The target, a sequence from the retrovirus-related Pol polyprotein of transposon TNT 1-94 in Cajanus cajan: MVNDTTPPSMSFATLVHLITIRLNSENFLLWRKQVTSLLQNQNLFHIVDGSVEPPSQILDSVPNPRFAQWQAQERNVTSLLLSSLTEEALSETLSADTAQDIWNALHTAYASRSKARELCLHDELQLMRRGSISVTEYGKKFCTICDQLAVIGAPIANDDKVH

The starting design, an 84-residue minibinder: MRRRRRRKLSKEELEKLMEKVKKDFAEFLKENPEYAEFYKENPEALKEQLKIFVELYETGDALKAAKKIRKFKEKYLEKFLRRR

Backbone model:
């Protein structure tokens, strides 16, 4: 819960320093997990996920101070999202004006690419289980695929590894 | 929706904002002591980060701020993190 009426500058410093992944075509799931975790921890995920309607800009015929606070948070999150992008990823956000629009544009551009890679790796695992490779080769290839899934941010659960 | 440029802050408003920002930054450093040591050794980096925040607050130009944040991280934080 955001507990004040002022800009969350603590969130700015935290996000500047703790967003370390730079989004490219290969790491969307990992980038998403890091950024989501940090925004949730700072009570800012609502800025990108559309779960909270922004306060009205005008209240009782004067500018609404709650909107000014929300706008400052939105600009902070926007700047930090954009700062975490490669030039390629930035090009996918050119028509997006808000943090929510940027977040959605990046998901549209990258979620299917990362999902396709994840599905290919799981498919390789299924083919290995049905194939006739040696026990030694199976173990080596299985570890490689698990490492690749972890790198893209989709690690296999421990009970699945027993298979 | 188009972003609105905020009007320029008065000296009094800016001082109040800067006090709040410095207080929140101190909290961040308390929670992340490895960065406290870095900023003790590199006080100019704190000033640069605060300038980026104030410019973003006054202008609303998130893309310009993002580019400055990226250069700040390349200049200061990536070198620091590599030493660890």
């Amino acid at each position: 819960m955001v507990n004040d009426t002022t800009p969350p500058s603590m969130s700015f410093a935290t996000l500047v320093h703790l967003i370390t992944i730079r989004l490219n075509s290969e790491n969307f799931l990992l980038w998403r997990k890091q950024v989501t975790s940090l925004l949730q921890n700072q009570n800012l995920f609502h800025i990108v996920d559309g779960s909270v309607e922004p306060p009205s800009q005008i209240l009782d015929s004067v500018p609404n101070p709650r909107f000014a606070q929300w706008q400052a948070q939105e600009r902070n999150v926007t700047s930090l999202l954009l700062s975490s992008l490669t030039e390629e990823a930035l090009s996918e956000t050119l028509s997006a004006d808000t943090a929510q629009d940027i977040w959605n544009a990046l998901h549209t551009a990258y979620a299917s690419r990362s999902k396709a890679r994840e599905l290919c790796l799981h498919d390789e695992l299924q083919l290995m289980r049905r194939g006739s490779i040696s026990v030694t080769e199976y173990g080596k290839k299985f570890c490689t695929i698990c490492d690749q899934l972890a790198v893209i941010g989709a690690p296999i659960a421990n009970d699945d590894k027993v298979h | 929706m188009r972003r609105r440029r905020r009007r320029k802050l008065s000296k009094e408003e800016l001082e109040k904002l800067m006090e709040k920002v410095k207080k929140d930054f101190a909290e961040f450093l308390k929670e992340n002591p490895e960065y406290a040591e870095f900023y003790k050794e590199n006080p100019e980096a704190l000033k640069e980060q605060l300038k980026i925040f104030v410019e973003l607050y006054e202008t609303g130009d998130a893309l310009k701020a993002a580019k400055k944040i990226r250069k700040f991280k390349e200049k200061y934080l990536e070198k620091f993190l590599r030493r660890r």

The site is mostly helical. One part runs from the target's Met10 to Arg22, with Phe12, Val16 and His17 along a short helix. The other includes Arg75, Asn76, Ser79, Leu82 and Ser83 on a second helix, along with Asp97. The binder meets both using its four helices. Every structure and binding effect here is computed, not measured.

Each variant is built on the parent sequence, meaning the best design so far, and compared with it. Edits are always to the binder.

## Variant 1: K20E, Q49V, L77Y

Lys20 in helix 1 has no steady target contact, Gln49 in helix 3 grazes the target's Phe12 helix, and Leu77 in helix 4 rests on target His17. For this variant, predicted affinity declines sharply.

Val49 loses touch, while Glu20 and Tyr77 only brush target Thr6 and Thr20. Binder Ile69 and Phe72 also lose some packing. Thinner coverage around Val16 and His17 may be the cost, so the starting design remains the parent sequence.

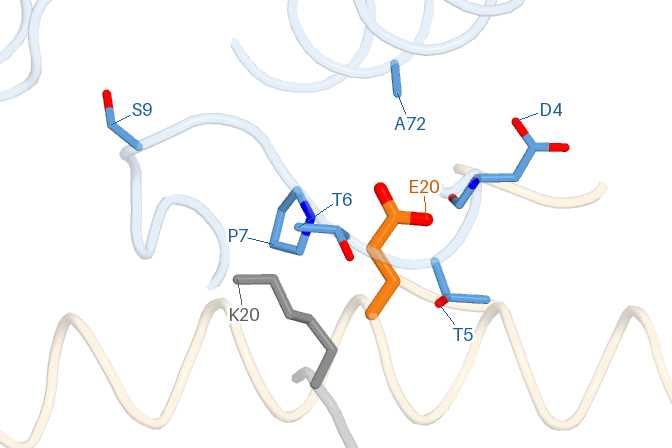
K20E near target Thr6, with the old side chain in gray, the new one in orange and target residues in blue. In every panel, a dashed line is a polar contact in that particular model; the text goes by what most predictions agree on, which may be fewer bonds.

## Variant 2: N32Y, A66G, R70A

Asn32, in a loop, just reaches target Leu18. In helix 4, Ala66 lies against target Ser79, Leu82 and Ser83, while Arg70 forms a salt bridge with Glu87 but sits near the like-charged Arg22. The modelled effect on target engagement is an improvement.

The pose shifts. Tyr32 covers target Thr14 and Leu18, Ala70 meets Ser83, and Gly66 makes only light contact. Added aromatic packing and relief of charge repulsion could both help, though the edits cannot be separated here. All three are carried forward.

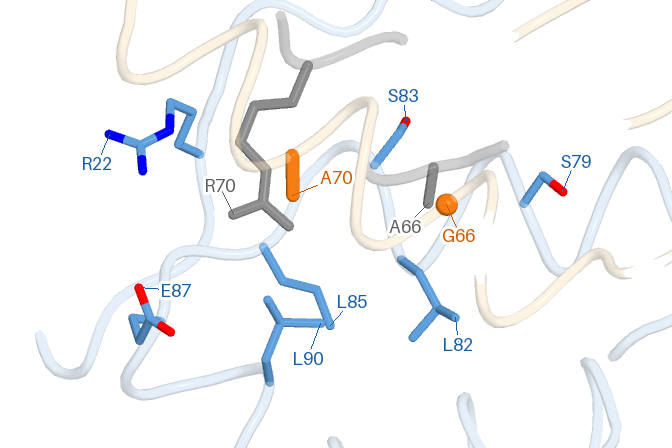
R70A and A66G with target Arg22, Ser79, Leu82, Ser83 and Glu87.

## Variant 3: F28E, L56E

Phe28 in helix 1 lies on target Ala13, Thr14 and His17, and Leu56 in helix 3 on Phe12. With these edits, computed affinity falls steeply.

Glu28 hydrogen-bonds to target Ser11 and Thr14, and Glu56 to Ser79. Those bonds probably cannot repay the lost hydrophobic packing and the cost of stripping water from charged groups. Neither edit is kept.

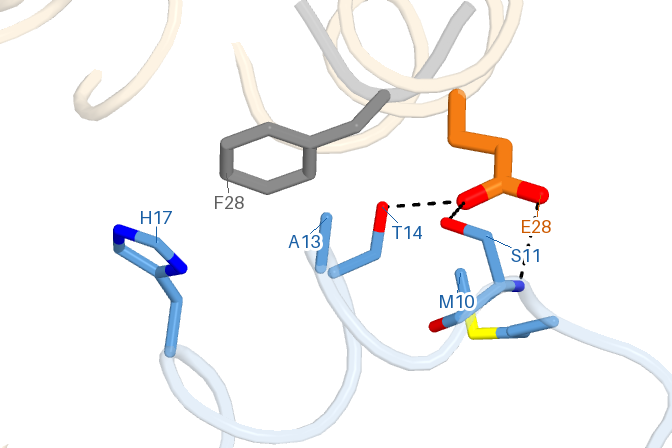
F28E beside target Met10, Ser11, Thr14 and His17.

## Variant 4: Y39L, G60Q

Tyr39 in helix 2 both packs against and hydrogen-bonds to target His17. Gly60, in a loop, skims target Arg75. Binding drops heavily, per the model.

No reliable pose emerges, and the edits are discarded. Leucine cannot supply tyrosine's hydrogen bond, and the loop may need glycine's flexibility, but both explanations are tentative.

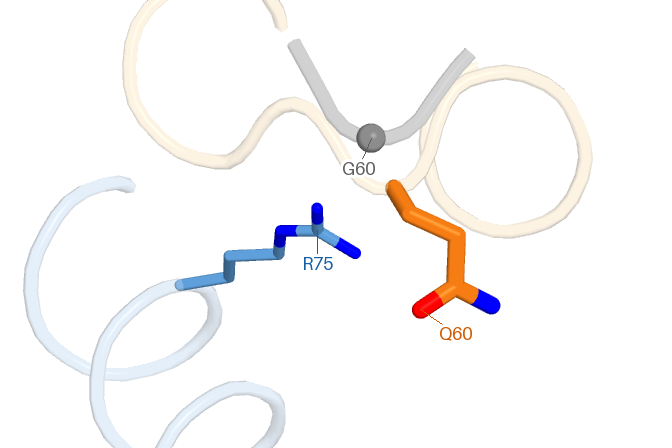
G60Q near target Arg75, with the variant laid onto the parent's pose.

## Variant 5: Y35E, K73E, L81I

Tyr35 in helix 2 touches target His17 and hydrogen-bonds to its backbone. In helix 4, Lys73 rests on target Val16 and bonds to the backbones of Val16 and Ile19, while Leu81 contacts Thr20. These substitutions greatly reduce predicted affinity.

The model cannot place this binder with confidence. Lysine can donate hydrogen bonds to backbone carbonyls and glutamate cannot, which makes K73E a suspect, alongside the lost ring at 35. The parent sequence stands.

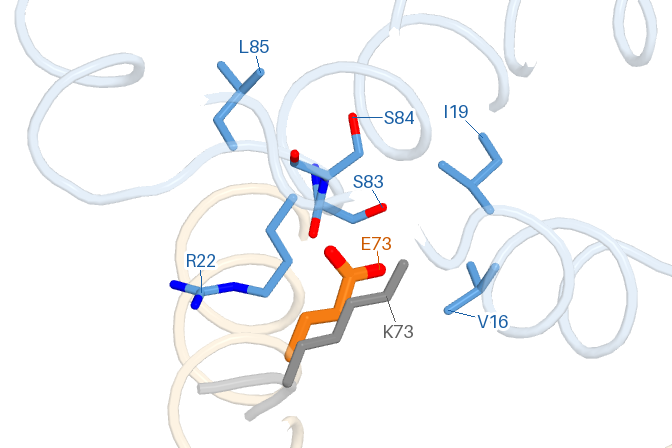
K73E near target Val16, Ile19 and Arg22, superimposed on the parent's pose.

## Variant 6: G66A, F80W

Gly66 lightly touches target Ser79, Leu82 and Ser83, while Phe80, further along helix 4, makes no lasting contact. The binder bearing these edits is expected to stick far worse than its parent.

Ala66 packs against that same patch, and Trp80 stays clear of the target. The pose moves, and binder Ala70 leaves Ser83. The restored methyl group may hinder a close approach of the helices, although an indirect effect of tryptophan is possible. Both edits are dropped.

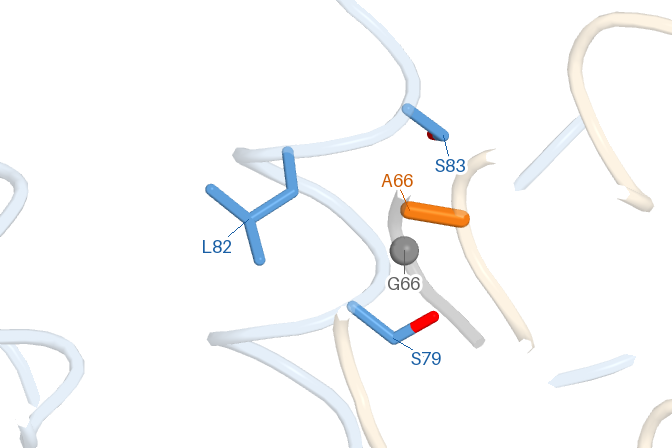
G66A facing target Ser79, Leu82 and Ser83.

## Variant 7: D24E, L56Y

Asp24 in helix 1 hardly reaches target Ser11, and Leu56 sits on target Phe12. For this pair, predicted affinity improves.

The longer Glu24 packs against target Ser11 and Ala13 and hydrogen-bonds to the backbones of Phe12 and Ala13. They lie at the start of a helix, where exposed amide groups suit a carboxylate. Tyr56 keeps the Phe12 contact, adds Arg75, and bonds to Asn76 and to the backbones of Arg75 and Asn76. Adding polar contacts while keeping the packing is a plausible reason for the gain, with either edit potentially responsible. This becomes the parent sequence.

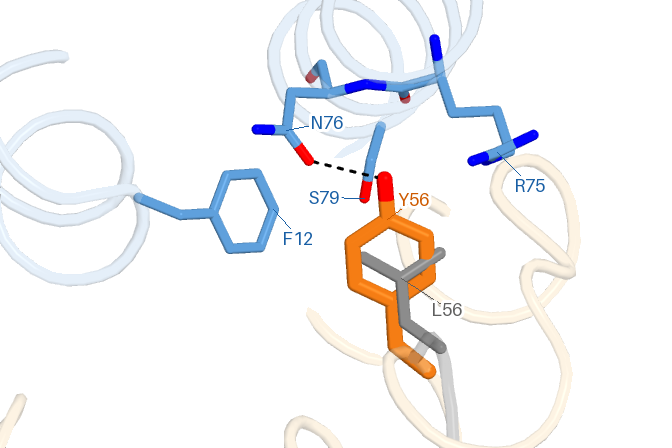
L56Y among target Phe12, Arg75, Asn76 and Ser79.

## Variant 8: F28L, F53L, K67L

Phe28 now covers target Thr14 and His17, and Phe53 in helix 3 covers Phe12, Ala13 and Val16. Lys67 in helix 4 grazes target Leu82 and Leu90. Modelled engagement is much reduced.

The pose is too uncertain to read. Leucine is hydrophobic but lacks a broad, flat face, which may matter at either phenylalanine position. The edits are set aside.

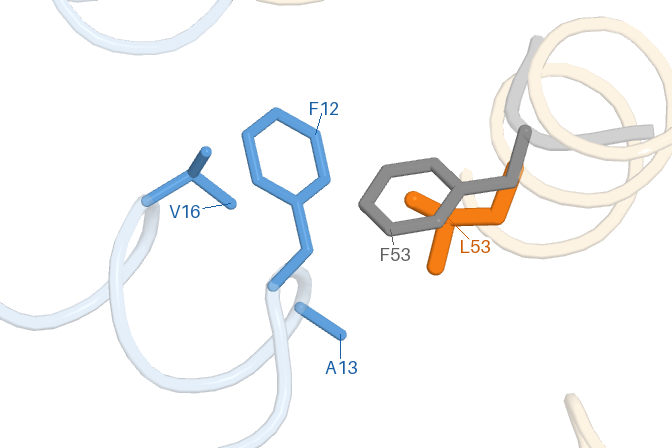
F53L with target Phe12, Ala13 and Val16.

## Variant 9: M1F, Y35F, E78K

Met1 has no steady contact, Tyr35 engages target His17 with its ring and hydroxyl, and Glu78 in helix 4 forms a salt bridge with target Arg22. With these edits, computed affinity stays about where it was.

Phe1 remains unengaged, Phe35 still packs on His17, and Lys78 only brushes Arg22. Both the hydroxyl and this salt bridge appear dispensable, but with no gain the parent sequence is retained.

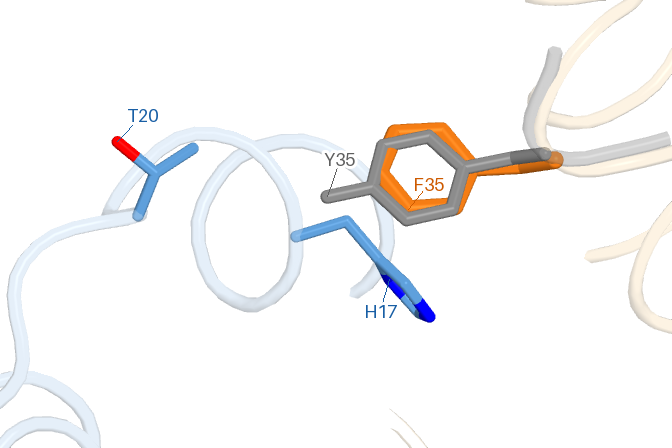
Y35F beside target His17 and Thr20.

## Variant 10: G66S, K73Y, E78K

In the present parent, Gly66 makes a backbone hydrogen bond to target Ser79. Lys73 holds the target backbone at Val16 and Ile19, and Glu78 pairs with Arg22. Binding drops sharply in the model.

There is no trustworthy pose, and the variant is rejected. Since E78K was tolerated in variant 9, crowding at 66 or loss of the amino group at 73 is the likelier cause.

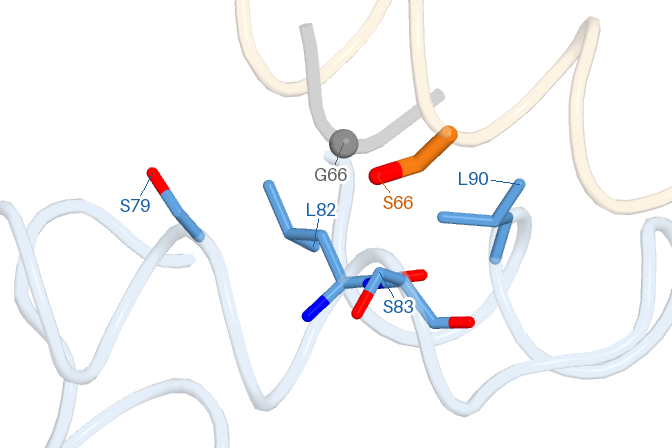
G66S opposite target Ser79, Leu82 and Ser83.

## Variant 11: E24K, K73S

Glu24 bonds to the target backbone at Phe12 and Ala13, and Lys73 does so at Val16 and Ile19. The two substitutions cut predicted affinity severely.

No convincing placement is found. A positive charge is a poor match for the start of a helix, and serine is probably too short to replace Lys73. Either could explain the result, and neither is kept.

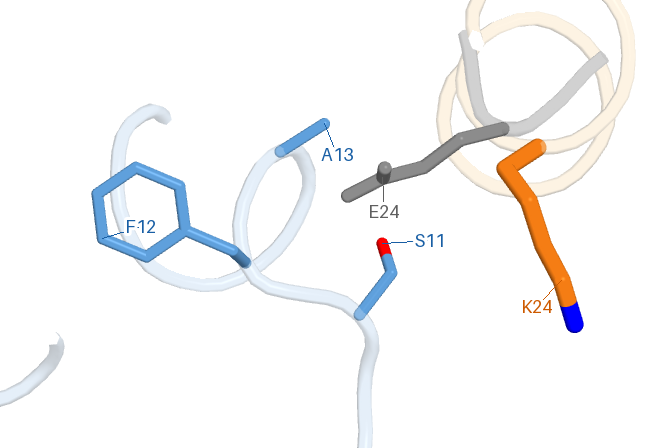
E24K near target Ser11, Phe12 and Ala13, laid onto the parent's pose.

## Variant 12: L63K, E78D

Leu63 in helix 4 touches target Leu82 and Asp97, and Glu78 pairs with target Arg22. This binder is predicted to stick about as well as its parent.

Lys63 keeps the Leu82 contact, bonds to the Ala96 backbone and forms a salt bridge with Asp97. Asp78 still pairs with Arg22, though binder Glu74 no longer does. The gains and losses may cancel, or water may weaken these charge pairs. The parent sequence is unchanged.

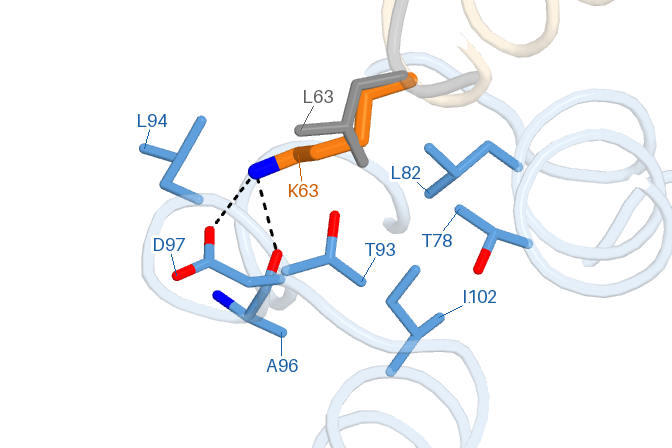
L63K with target Leu82, Ala96 and Asp97.

## Variant 13: A62F, E78Q

Ala62 in helix 4 nestles against target Arg75 and Thr78, while Glu78 has its bridge to Arg22. For this variant, modelled affinity declines.

Phe62 keeps those neighbors and gains a backbone bond to target Ser79, and Gln78 barely reaches Arg22. However, binder Tyr56 loses Arg75 and Tyr57 loses Phe12. Given the earlier tolerance at 78, the bulky ring disturbing helix 3's contacts seems the better explanation. The edits are not adopted.

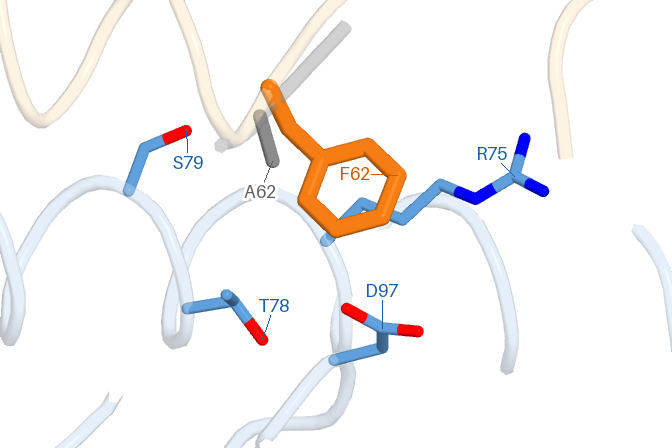
A62F beside target Arg75, Thr78 and Ser79.

## Variant 14: F28Y, A62L

Phe28 rests on target Thr14 and His17, and Ala62 on Arg75 and Thr78. Predicted engagement falls far below the parent's.

The model settles on no dependable pose. Both edits add bulk at packed positions, so a clash at either is plausible. The parent sequence carries on.

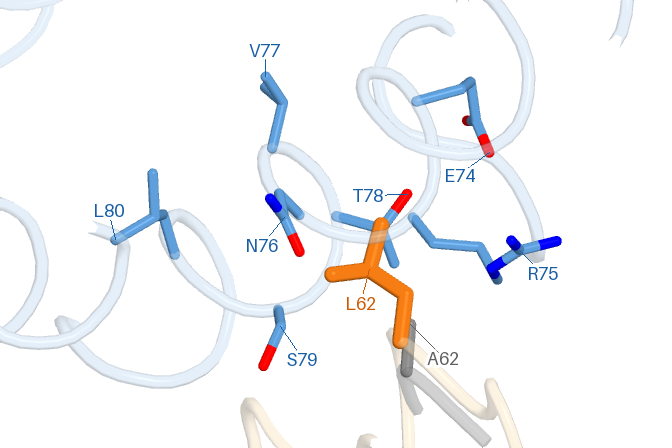
A62L near target Arg75, Thr78 and Ser79, superimposed on the parent's pose.

## Variant 15: F53L, L63K

Phe53 spans target Phe12, Ala13 and Val16, and Leu63 meets Leu82 and Asp97. With this pair, computed affinity is essentially unchanged.

Leu53 retains only Phe12, and Lys63 again reaches Ala96 and Asp97. Binder Glu24 loses its backbone bonds, while Gln49 gains contact with target His17. Position 53 apparently tolerates a smaller hydrophobic residue, at least alongside Lys63. The parent sequence is kept.

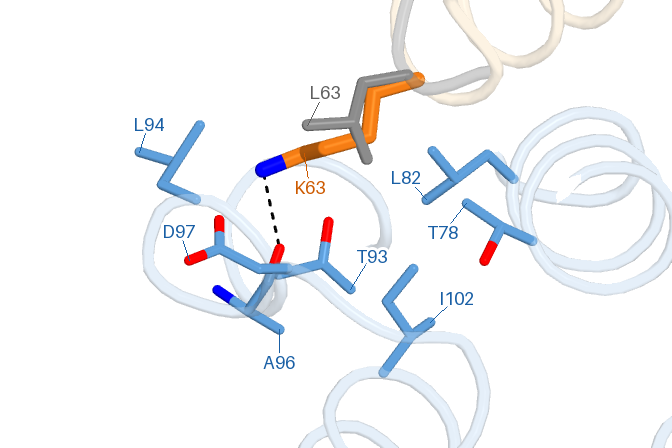
L63K near target Thr78, Leu82, Ala96 and Asp97.

## Variant 16: L63K, K67L

Leu63 contacts target Leu82 and Asp97, and Lys67 skims Leu82 and Leu90. Binding holds steady, per the model.

Lys63 repeats its polar contacts and Leu67 packs against target Leu90, while binder Glu74 loses its bridge to Arg22. The parent sequence stays. With F53L and K67L each tolerated alongside L63K, F28L becomes the leading suspect in variant 8.

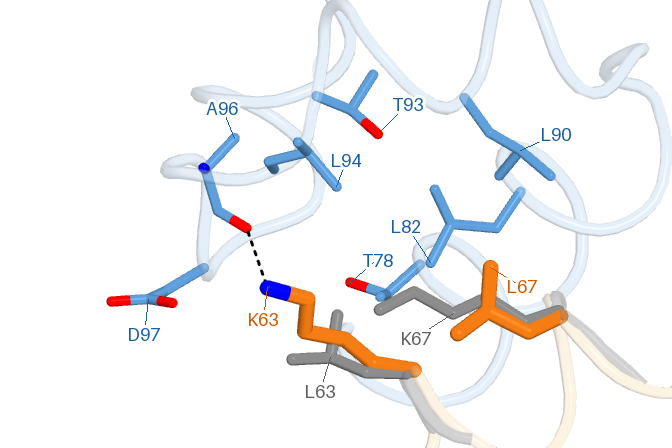
L63K and K67L with target Leu82, Leu90, Ala96 and Asp97.

## Variant 17: R4K, Y39F, A62V

Arg4, near the N terminus, has no steady contact. Tyr39 packs on and bonds to target His17, and Ala62 sits against Arg75 and Thr78. These substitutions strongly reduce predicted affinity.

Lys4 is still unengaged, Phe39 hardly touches His17, and Val62 contacts Ser79 instead of its former partners. Binder Gln49 picks up a bond to His17, but Glu24 loses its backbone bonds. The missing hydroxyl and the larger residue at 62 are both credible causes. None of the edits is retained.

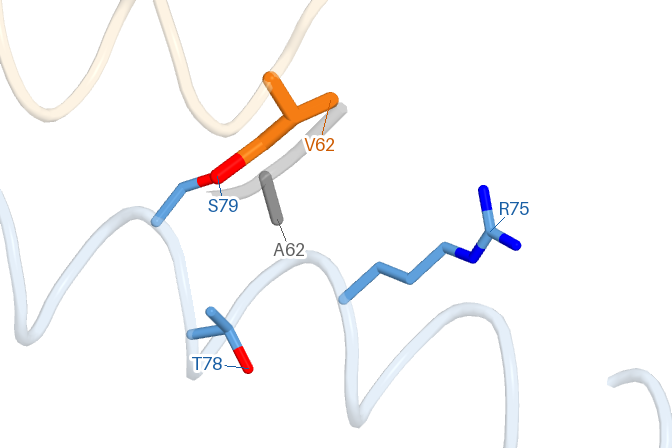
A62V with target Arg75, Thr78 and Ser79.

## Variant 18: Y32S, I69V

Tyr32 covers target Thr14 and Leu18, while Ile69 in helix 4 spans Phe12, Val16 and Ser83. The edited binder is expected to stick less well than its parent.

Ser32 makes no steady contact and Val69 keeps only Ser83. Binder Glu24 also lets go of Ala13, and Tyr57 of Phe12. Both smaller side chains probably leave hydrophobic target surface uncovered, and both are discarded.

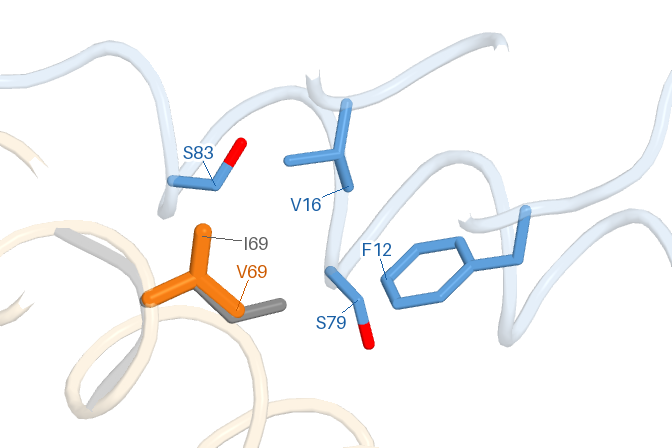
I69V among target Phe12, Val16, Ser79 and Ser83.

## The final design

Variant 7 is the best overall, with a confidently modelled interface and better predicted binding than the start. It carries D24E, N32Y, L56Y, A66G and R70A.

Its sequence: MRRRRRRKLSKEELEKLMEKVKKEFAEFLKEYPEYAEFYKENPEALKEQLKIFVEYYETGDALKAGKKIAKFKEKYLEKFLRRR

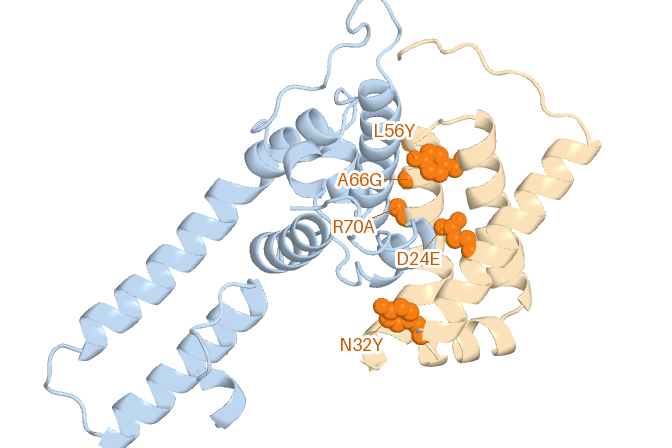
The final complex, with the target in pale blue, the binder in pale orange and side chains that differ from the start as orange spheres.

## What this target wants

The predictions favor hydrophobic cover over the target's Phe12 to Leu18 stretch, supplied by binder Phe25, Phe28, Tyr32, Ile69, an aromatic ring at 35 and a hydrophobic residue at 53. They also favor well-placed hydrogen bonds: Tyr39 to target His17, Lys73 to the backbone at Val16 and Ile19, and Tyr56 to Arg75 and Asn76. Glu24 suits the start of the Phe12 helix, though one variant loses those bonds at no evident cost.

Facing the target's Ser79 helix, small residues are favored: Ala62, Gly66 and Ala70. Positions 63, 67 and 78 look more forgiving, and a new salt bridge to target Asp97 brings no predicted gain.

The changes to avoid are added bulk at 62 or 66, acids in place of hydrophobic contacts, and replacement of Phe28, Tyr39 or Lys73. Every edit was tested in combination, so these preferences are inferences from recurring patterns in the predictions.